# Shaping a minibinder for the RecR Toprim domain

The surface this binder covers consists of a helix, an exposed strand edge and the loops around them. It belongs to the Toprim domain of recombination protein RecR from Fusobacterium nucleatum subsp. nucleatum. Every structure and binding outcome here is a computational prediction, and none comes from an experiment.

Target sequence: RIICVVEESKDIMILEKTTKFRGVYHVLNGRLDPLNGITPNELNIKSLLERIAKDDIEEIILATNPNIEGETTAMYLAKLMKNFGIKITKLASGIP

Starting binder, 72 residues: MIIKMTLREYAKLVLEFYGKQNNFGFEFEDGEVIYRDNSDDEEALKFKAIVELIKEILKDSDDDEIELYVDF

Predicted structure:
């Protein structure tokens, strides 16, 4: 089972228009922004981890926006989940 | 297509790309970022704060990997 992680619900429609992915999405409702006080506790990360534990998730696709905040958020999640025994991939849109 | 690299390698690509894109005066030396420009500019302060966050994320992450999914 595969979850695609996005920053905002509007990103779902963009990804469905531009990719072949037609699975389940998780909305973080933001991105990491340390200068403005947005930390991991402000994002829907706990619920993501609960979904992973409950639903036997095999893969997470990180589809945060192609900017420095979105890329940093993806790195945080990748490190956070590295020991979960799941496949973690990042969509490489707009950066090599 | 899937491209595989370490989180540390990916972070370097991201920081170099966005640092050059915003024309910040920074360099990588021995895994450190050196800042040389407008320290009071809001965008430069944001970048510096994110660099520090990325350094913390990468702490003890020598072998952590990420796969980049390139959709054609």
């Amino acid at each position: 089972r595969i979850i695609c992680v996005v920053e905002e619900s509007k990103d779902i429609m963009i990804l469905e228009k531009t990719t072949k992915f037609r699975g389940v999405y998780h909305v973080l409702n933001g991105r990491l922004d340390p200068l403005n006080g947005i930390t991991p506790n402000e994002l829907n990360i706990k619920s993501l981890l609960e979904r992973i534990a409950k639903d036997d998730i095999e893969e997470i696709i990180l589809a945060t926006n192609p900017n420095i905040e979105g890329e940093t958020t993806a790195m945080y999640l990748a490190k956070l989940m590295k020991n979960f025994g799941i496949k973690i991939t990042k969509l490489a849109s707009g950066i090599p | 297509m899937i491209i595989k690299m370490t989180l540390r390698e990916y972070a370097k690509l991201v920081l170099e790309f966005y640092g050059k894109q915003n024309n910040f005066g920074f360099e990588f030396e021995d895994g450190e970022v050196i800042y040389r420009d407008n320290s009071d500019d809001e965008e430069a302060l944001k970048f510096k704060a994110i660099v520090e966050l990325i350094k913390e994320i990468l702490k003890d992450s020598d072998d952590d990997e990420i796969e980049l999914y390139v959709d054609f």

Two binder helices lie against the target helix around its Thr72 and Met75, while a binder strand pairs with the target's strand edge. Each mutant is made from, and compared with, the working design, meaning the best binder so far. Swaps are always in the binder.

## The second helix and the rim

Binder Leu45 grazes target Leu35, and binder Lys46 forms a salt bridge with target Glu69. Is a mutant with Leu45 to Lys and Lys46 to Arg likely to gain or lose affinity?

It is predicted to gain, and becomes the working design. Arg46 keeps the bridge, and binder Phe47 now meets target Ile68. Arginine's broad charged group may suit the glutamate, but neither swap is tested alone.

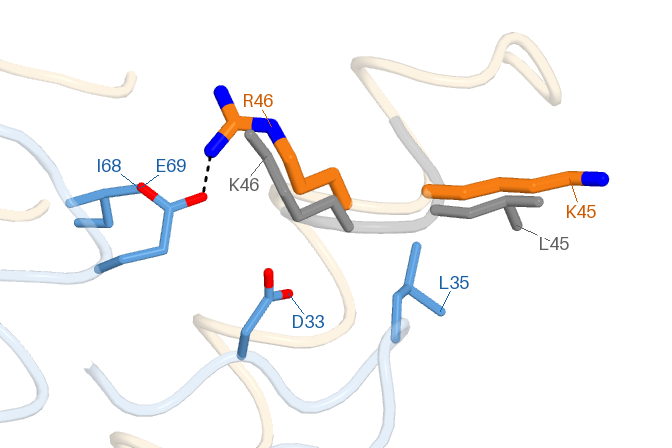
Lys46 to Arg and Leu45 to Lys, with old side chains gray, new ones orange and target residues, including Leu35 and Glu69, blue. Here and below, any dashes link polar atoms that lie close in one sampled model; the discussion ignores those that don't recur across predictions.

Binder Phe17 rests on target Ile95 and Pro96, and binder Ile66 on target Lys79 and Lys82. Is there any binding penalty from Phe17 to Tyr with Ile66 to Thr?

None is predicted, and no bonus either, so the working design stays. Tyr17 adds a hydrogen bond to the backbone of target Gly94, while Thr66 touches target Ala78 and Lys82. The new bond may merely replace one to water.

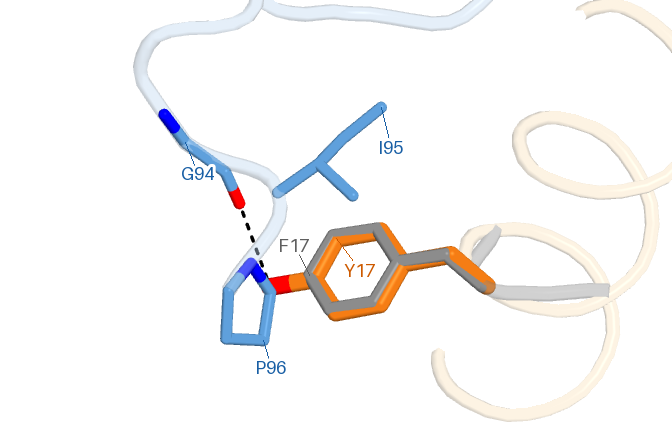
Phe17 to Tyr beside target Gly94, Ile95 and Pro96.

## The strand edge and the first helix

Binder Leu15 brushes target Ile68, binder Ser61 has no lasting contact, and binder Asp71 pairs its backbone with target Lys90 and Ala92. What do Leu15 to Pro, Ser61 to Glu and Asp71 to Met do to the interaction?

They loosen it in the model and are dropped. Met71 keeps the pairing and adds contact with target Thr89, so suspicion falls on proline, which tends to disrupt helices.

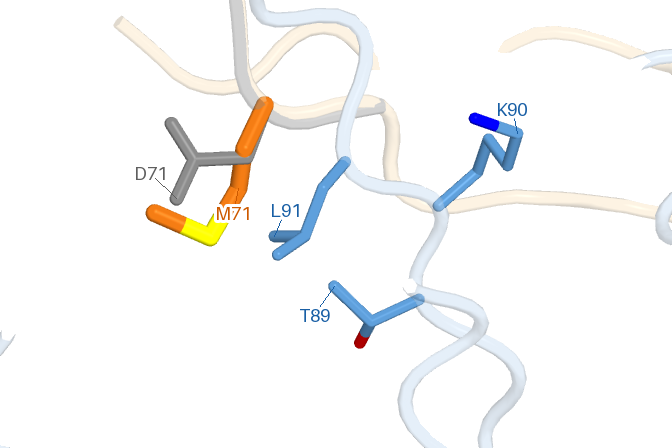
Asp71 to Met beside target Thr89, Lys90 and Leu91.

Binder Tyr18 hydrogen-bonds to the backbone of target Pro66 and Asn67, and binder Asp71 lies against target Leu91. Is binding weaker or stronger with Tyr18 to Gln and Asp71 to Asn?

Neither, by prediction, and the swaps are not kept. Gln18 loses those bonds but still touches target Asn67 and Ile68, and Asn71 preserves the strand pairing. The tyrosine's bonds appear dispensable.

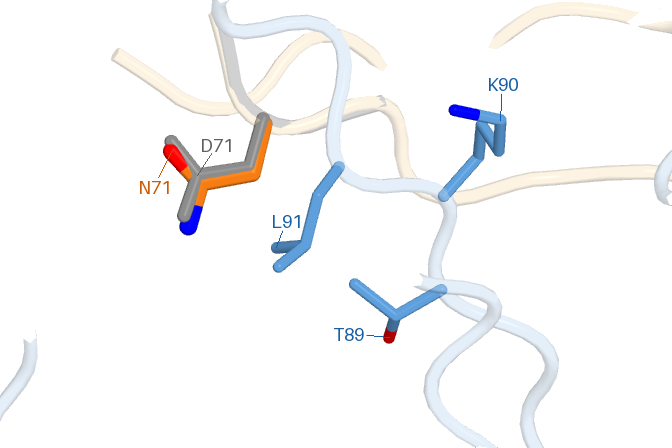
Asp71 to Asn beside target Thr89, Lys90 and Leu91.

## Around the target helix

Binder Tyr18 also leans on target Asn67 and Ile68, while binder Ala49 sits against target Pro34 and Leu35. Should affinity rise or fall with Tyr18 to Arg and Ala49 to Leu?

It is expected to fall, so both are discarded. Arg18 gains a salt bridge with target Glu71 and Leu49 keeps alanine's partners, but binder Tyr10 loses its packing against target Glu71 and Lys90. Arginine may disturb that arrangement, or leucine may crowd the target loop.

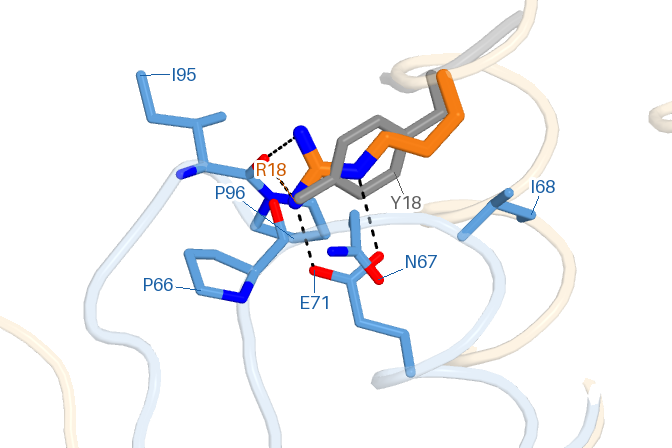
Tyr18 to Arg near target Pro66, Asn67, Ile68 and Glu71.

Binder Ala11 and Ile57 both touch target Met75, and the isoleucine also reaches target Tyr76 and Lys79. Do Ala11 to Pro and Ile57 to Tyr carry a binding penalty?

Yes, a penalty is predicted, and the working design stands. Tyr57 trades side-chain contact with target Met75 and Lys79 for target Leu32 and Pro40. Either that shift or a proline within the first helix could be responsible.

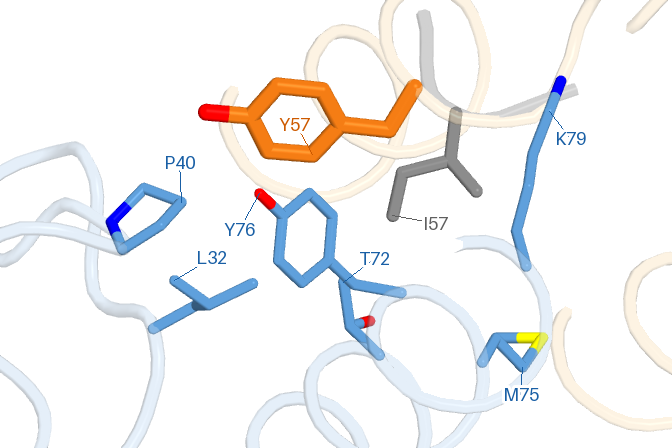
Ile57 to Tyr among target Leu32, Pro40, Met75, Tyr76 and Lys79.

## The flanking loops

Binder Asp60 forms a salt bridge with target Lys79, and binder Phe72 nestles against target Ala92 and Ile95. How do Asp60 to Tyr and Phe72 to Tyr affect the interaction?

The computed interaction loosens, and neither swap stays. Tyr60 finds no stable partner, and Tyr72 only skims target Thr19 and Leu91. Losing a charge pair and a hydrophobic contact together plausibly explains the result.

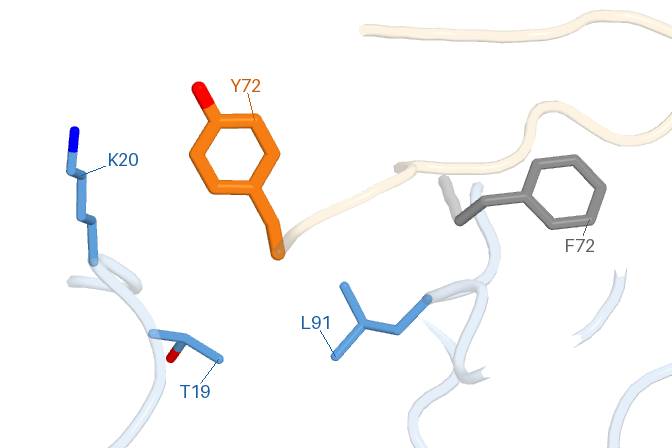
Phe72 to Tyr near target Thr19, Lys20 and Leu91, with the old binder overlaid on the new pose.

Binder Leu15 lightly touches target Ile68, binder Ala49 meets target Pro34 and Leu35, and binder Ser61 has no regular partner. Do Leu15 to His, Ala49 to Val and Ser61 to Asp make binding weaker or stronger?

Far weaker, in the prediction, so all are dropped. His15 loses touch with the target, Val49 keeps the same neighbours, and binder Phe72 leaves target Ile95. These changes hardly explain so large a loss, though histidine and branched valine may unsettle their helices.

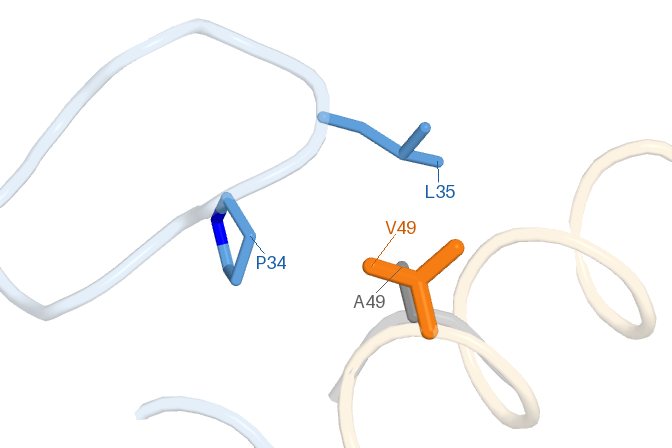
Ala49 to Val against target Pro34 and Leu35.

Binder Ala49 faces that same loop, and binder Leu68 contacts target Ile88. Is affinity likely to be gained or lost with Ala49 to Tyr and Leu68 to Gln?

A loss is predicted, and the mutant is set aside. Tyr49 still meets target Pro34 and Leu35, but Gln68 leaves target Ile88 for glancing contacts further along the chain. A polar amide probably replaces leucine poorly, and bulk at position 49 may also cost something.

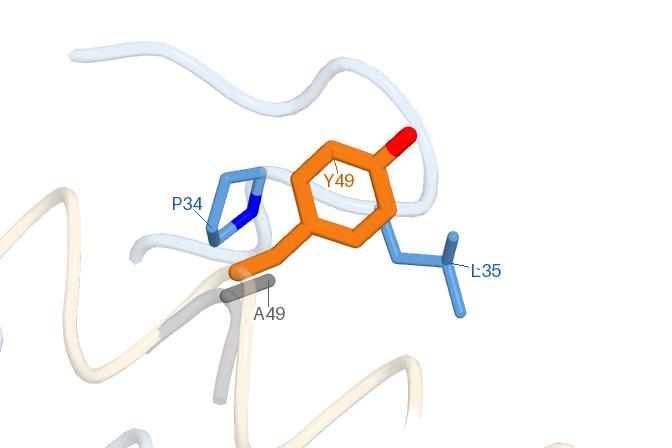
Ala49 to Tyr against target Pro34 and Leu35.

## The face of the target helix

Binder Tyr10 hydrogen-bonds to target Glu71, binder Ile54 covers target Thr72 and Met75, and binder Val70 grazes target Lys90 and Ala92. Is there a cost to binding from Tyr10 to Phe, Ile54 to Leu and Val70 to Ala?

Yes, the model shows one, and nothing is kept. Phe10 touches target Met75, Lys90 and Ile95 but cannot make the hydrogen bond. Leu54 keeps its partners and Ala70 stays marginal. The missing hydroxyl is a plausible cause, though it is not isolated.

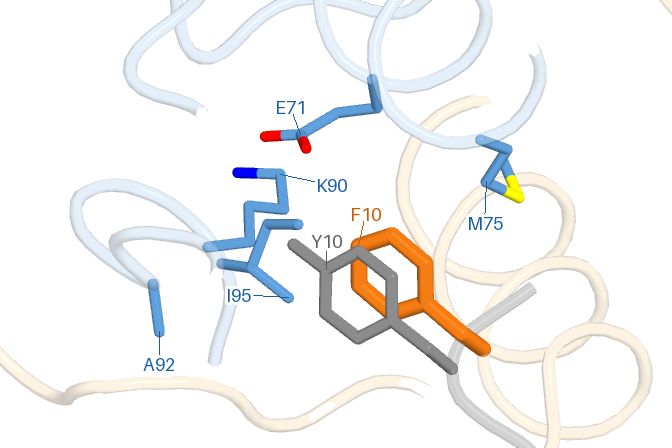
Tyr10 to Phe among target Glu71, Met75, Lys90 and Ile95.

Binder Val14 presses on target Glu71 and Met75, and binder Ile54 on target Thr72 and Met75. What happens to the interaction with Val14 to Asn and Ile54 to Val?

It is predicted to loosen, leaving the working design unchanged. Asn14 loses target Met75, and the shorter Val54 scarcely reaches either partner. Together they seem to strip hydrophobic cover from the methionine.

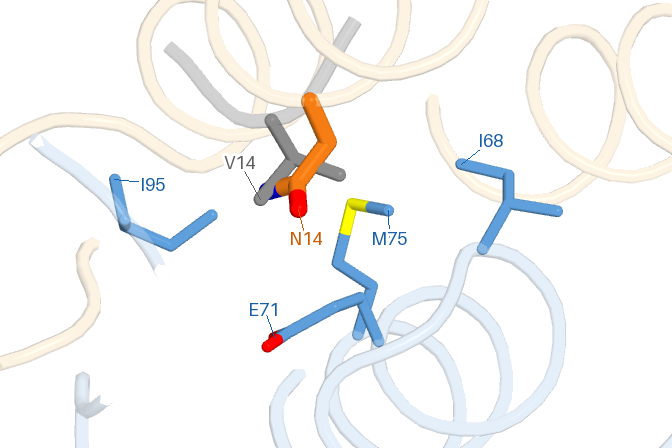
Val14 to Asn near target Glu71 and Met75.

Binder Ile50 touches target Pro34, Ile68, Glu69 and Thr72. Binder Ser61 has no lasting contact, and binder Ile66 meets target Lys79 and Lys82. Is binding weaker or stronger with Ile50 to Asn, Ser61 to Glu and Ile66 to Thr?

Stronger, as computed, and this mutant becomes the working design. Asn50 stays against target Ile68 and Glu69 and hydrogen-bonds to target Thr72. Glu61 finds no partner, and Thr66 touches target Ala78 and Lys82. Those two swaps appear earlier in mutants that bring no gain, so pairing asparagine with the target's threonine is the likeliest explanation, although unproven.

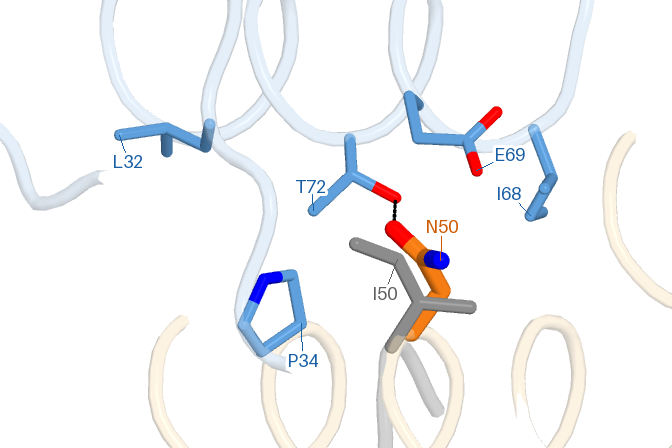
Ile50 to Asn among target Pro34, Ile68, Glu69 and Thr72.

## The end of the first helix and the paired strand

Binder Phe17 lies along target Gly94, Ile95 and Pro96, while binder Val33 and Glu43 make no persistent contact. Would Phe17 to Tyr, Val33 to Ile and Glu43 to Thr raise or lower affinity?

Probably neither: predicted affinity holds, and so does the working design. Ile33 and Thr43 remain off the interface. Tyr17 again bonds to the backbone of target Gly94, apparently to little benefit.

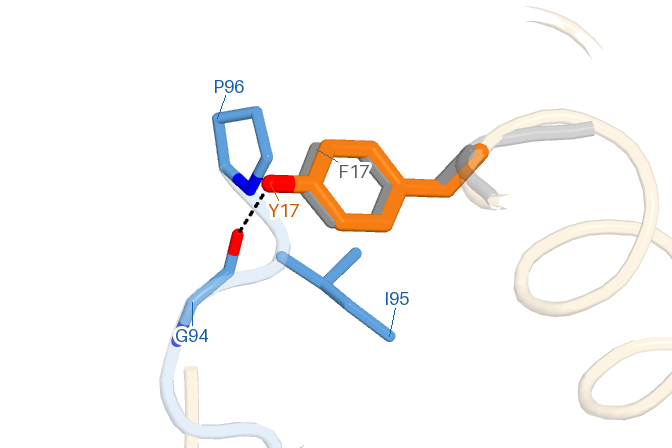
Phe17 to Tyr alongside target Gly94, Ile95 and Pro96.

Binder Val14 contacts target Glu71 and Met75, binder Tyr18 bonds to target Pro66 and Asn67, and binder Val70 skims target Lys90 and Ala92. Any binding penalty from Val14 to Tyr, Tyr18 to His and Val70 to Ser?

Yes, a large one is predicted, and all are discarded. Tyr14 adds contacts, including a hydrogen bond to the backbone of target Ile68, but His18 disengages and Ser70 only brushes target Lys90. The large ring at position 14 may displace its helical neighbour, and serine may weaken the strand.

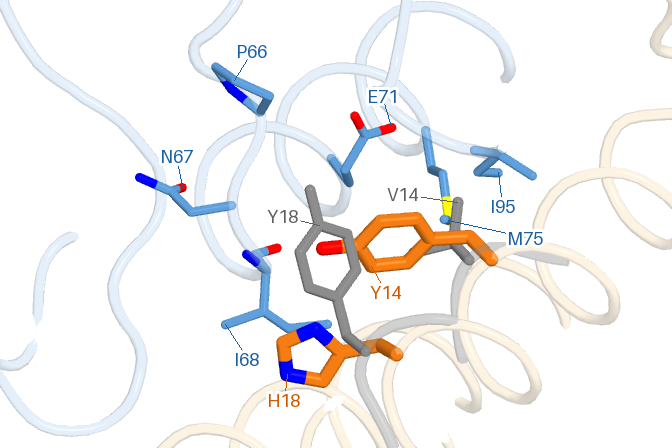
Val14 to Tyr and Tyr18 to His near target Asn67, Ile68, Glu71 and Met75.

Binder Tyr69 rests on target Lys87 and pairs its backbone with target Ile88 and Lys90, next to the lightly engaged binder Val70. Do Tyr69 to Leu and Val70 to Trp weaken or strengthen binding?

They weaken it in the model and are not kept. Leu69 preserves those contacts and Trp70 settles against target Lys90, yet binder Phe47, Asn50 and Thr66 each lose a partner. Tryptophan's bulk may shift the binder's seating.

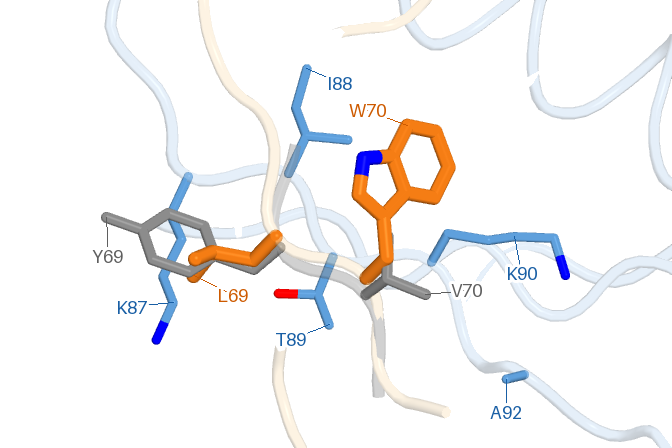
Tyr69 to Leu and Val70 to Trp along target Lys87, Ile88 and Lys90.

Binder Phe17 covers target Gly94 through Pro96, binder Tyr18 bonds to target Pro66 and Asn67, and binder Arg36 has no steady partner. What do Phe17 to Lys, Tyr18 to Phe and Arg36 to Glu do to the interaction?

Nothing notable is predicted, and the working design stays. Lys17 bonds to the backbone of target Gly94, Phe18 touches target Asn67 and Ile68 without hydrogen bonds, and Glu36 remains unengaged. This rim seems to accept varied chemistry.

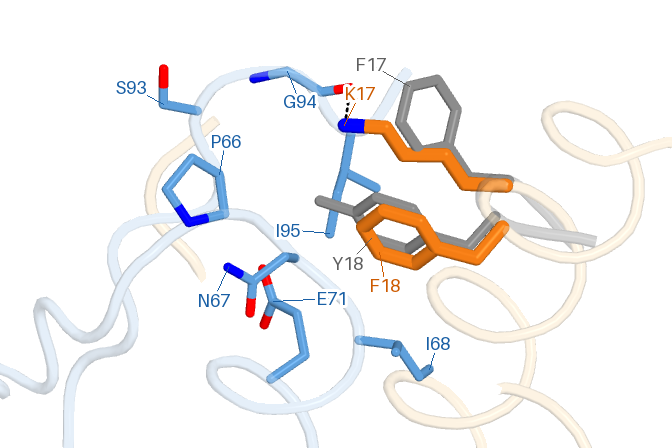
Tyr18 to Phe and Phe17 to Lys near target Asn67, Ile68, Gly94 and Ile95.

## The whole interface

The best design carries Leu45 to Lys, Lys46 to Arg, Ile50 to Asn, Ser61 to Glu and Ile66 to Thr. It is predicted to bind far better than the start, with a confidently modelled interface.

Final sequence: MIIKMTLREYAKLVLEFYGKQNNFGFEFEDGEVIYRDNSDDEEAKRFKANVELIKEILKDEDDDETELYVDF

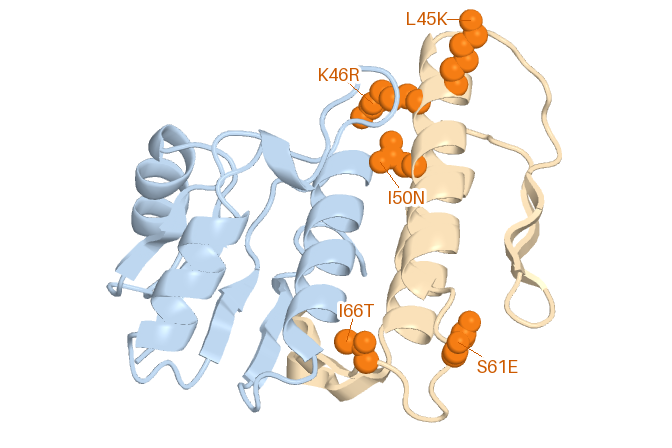
The final complex, with the target pale blue, the binder pale orange and side chains that differ from the start as orange spheres.

The predictions favor hydrophobic cover over target Met75, supplied by binder Leu7, Ala11, Val14, Ile54 and Ile57, with binder Leu53 alongside on target Thr72. Around this patch they favor matched polar partners: binder Tyr10 for target Glu71, binder Arg46 for target Glu69 and binder Asn50 for target Thr72. Binder positions 69 and 71 hold the strand edge through their backbones, flanked by hydrophobic Leu68 and Phe72, while binder positions 17 and 18 allow some variety.

Because the swaps come in groups, cautions about single positions remain inferences. The predictions lean against proline in the binder's first helix, anything larger than alanine at 49, polar replacements at 14, 15 or 68, tyrosine at 57, 60 or 72, and a much smaller or larger residue than valine at 70.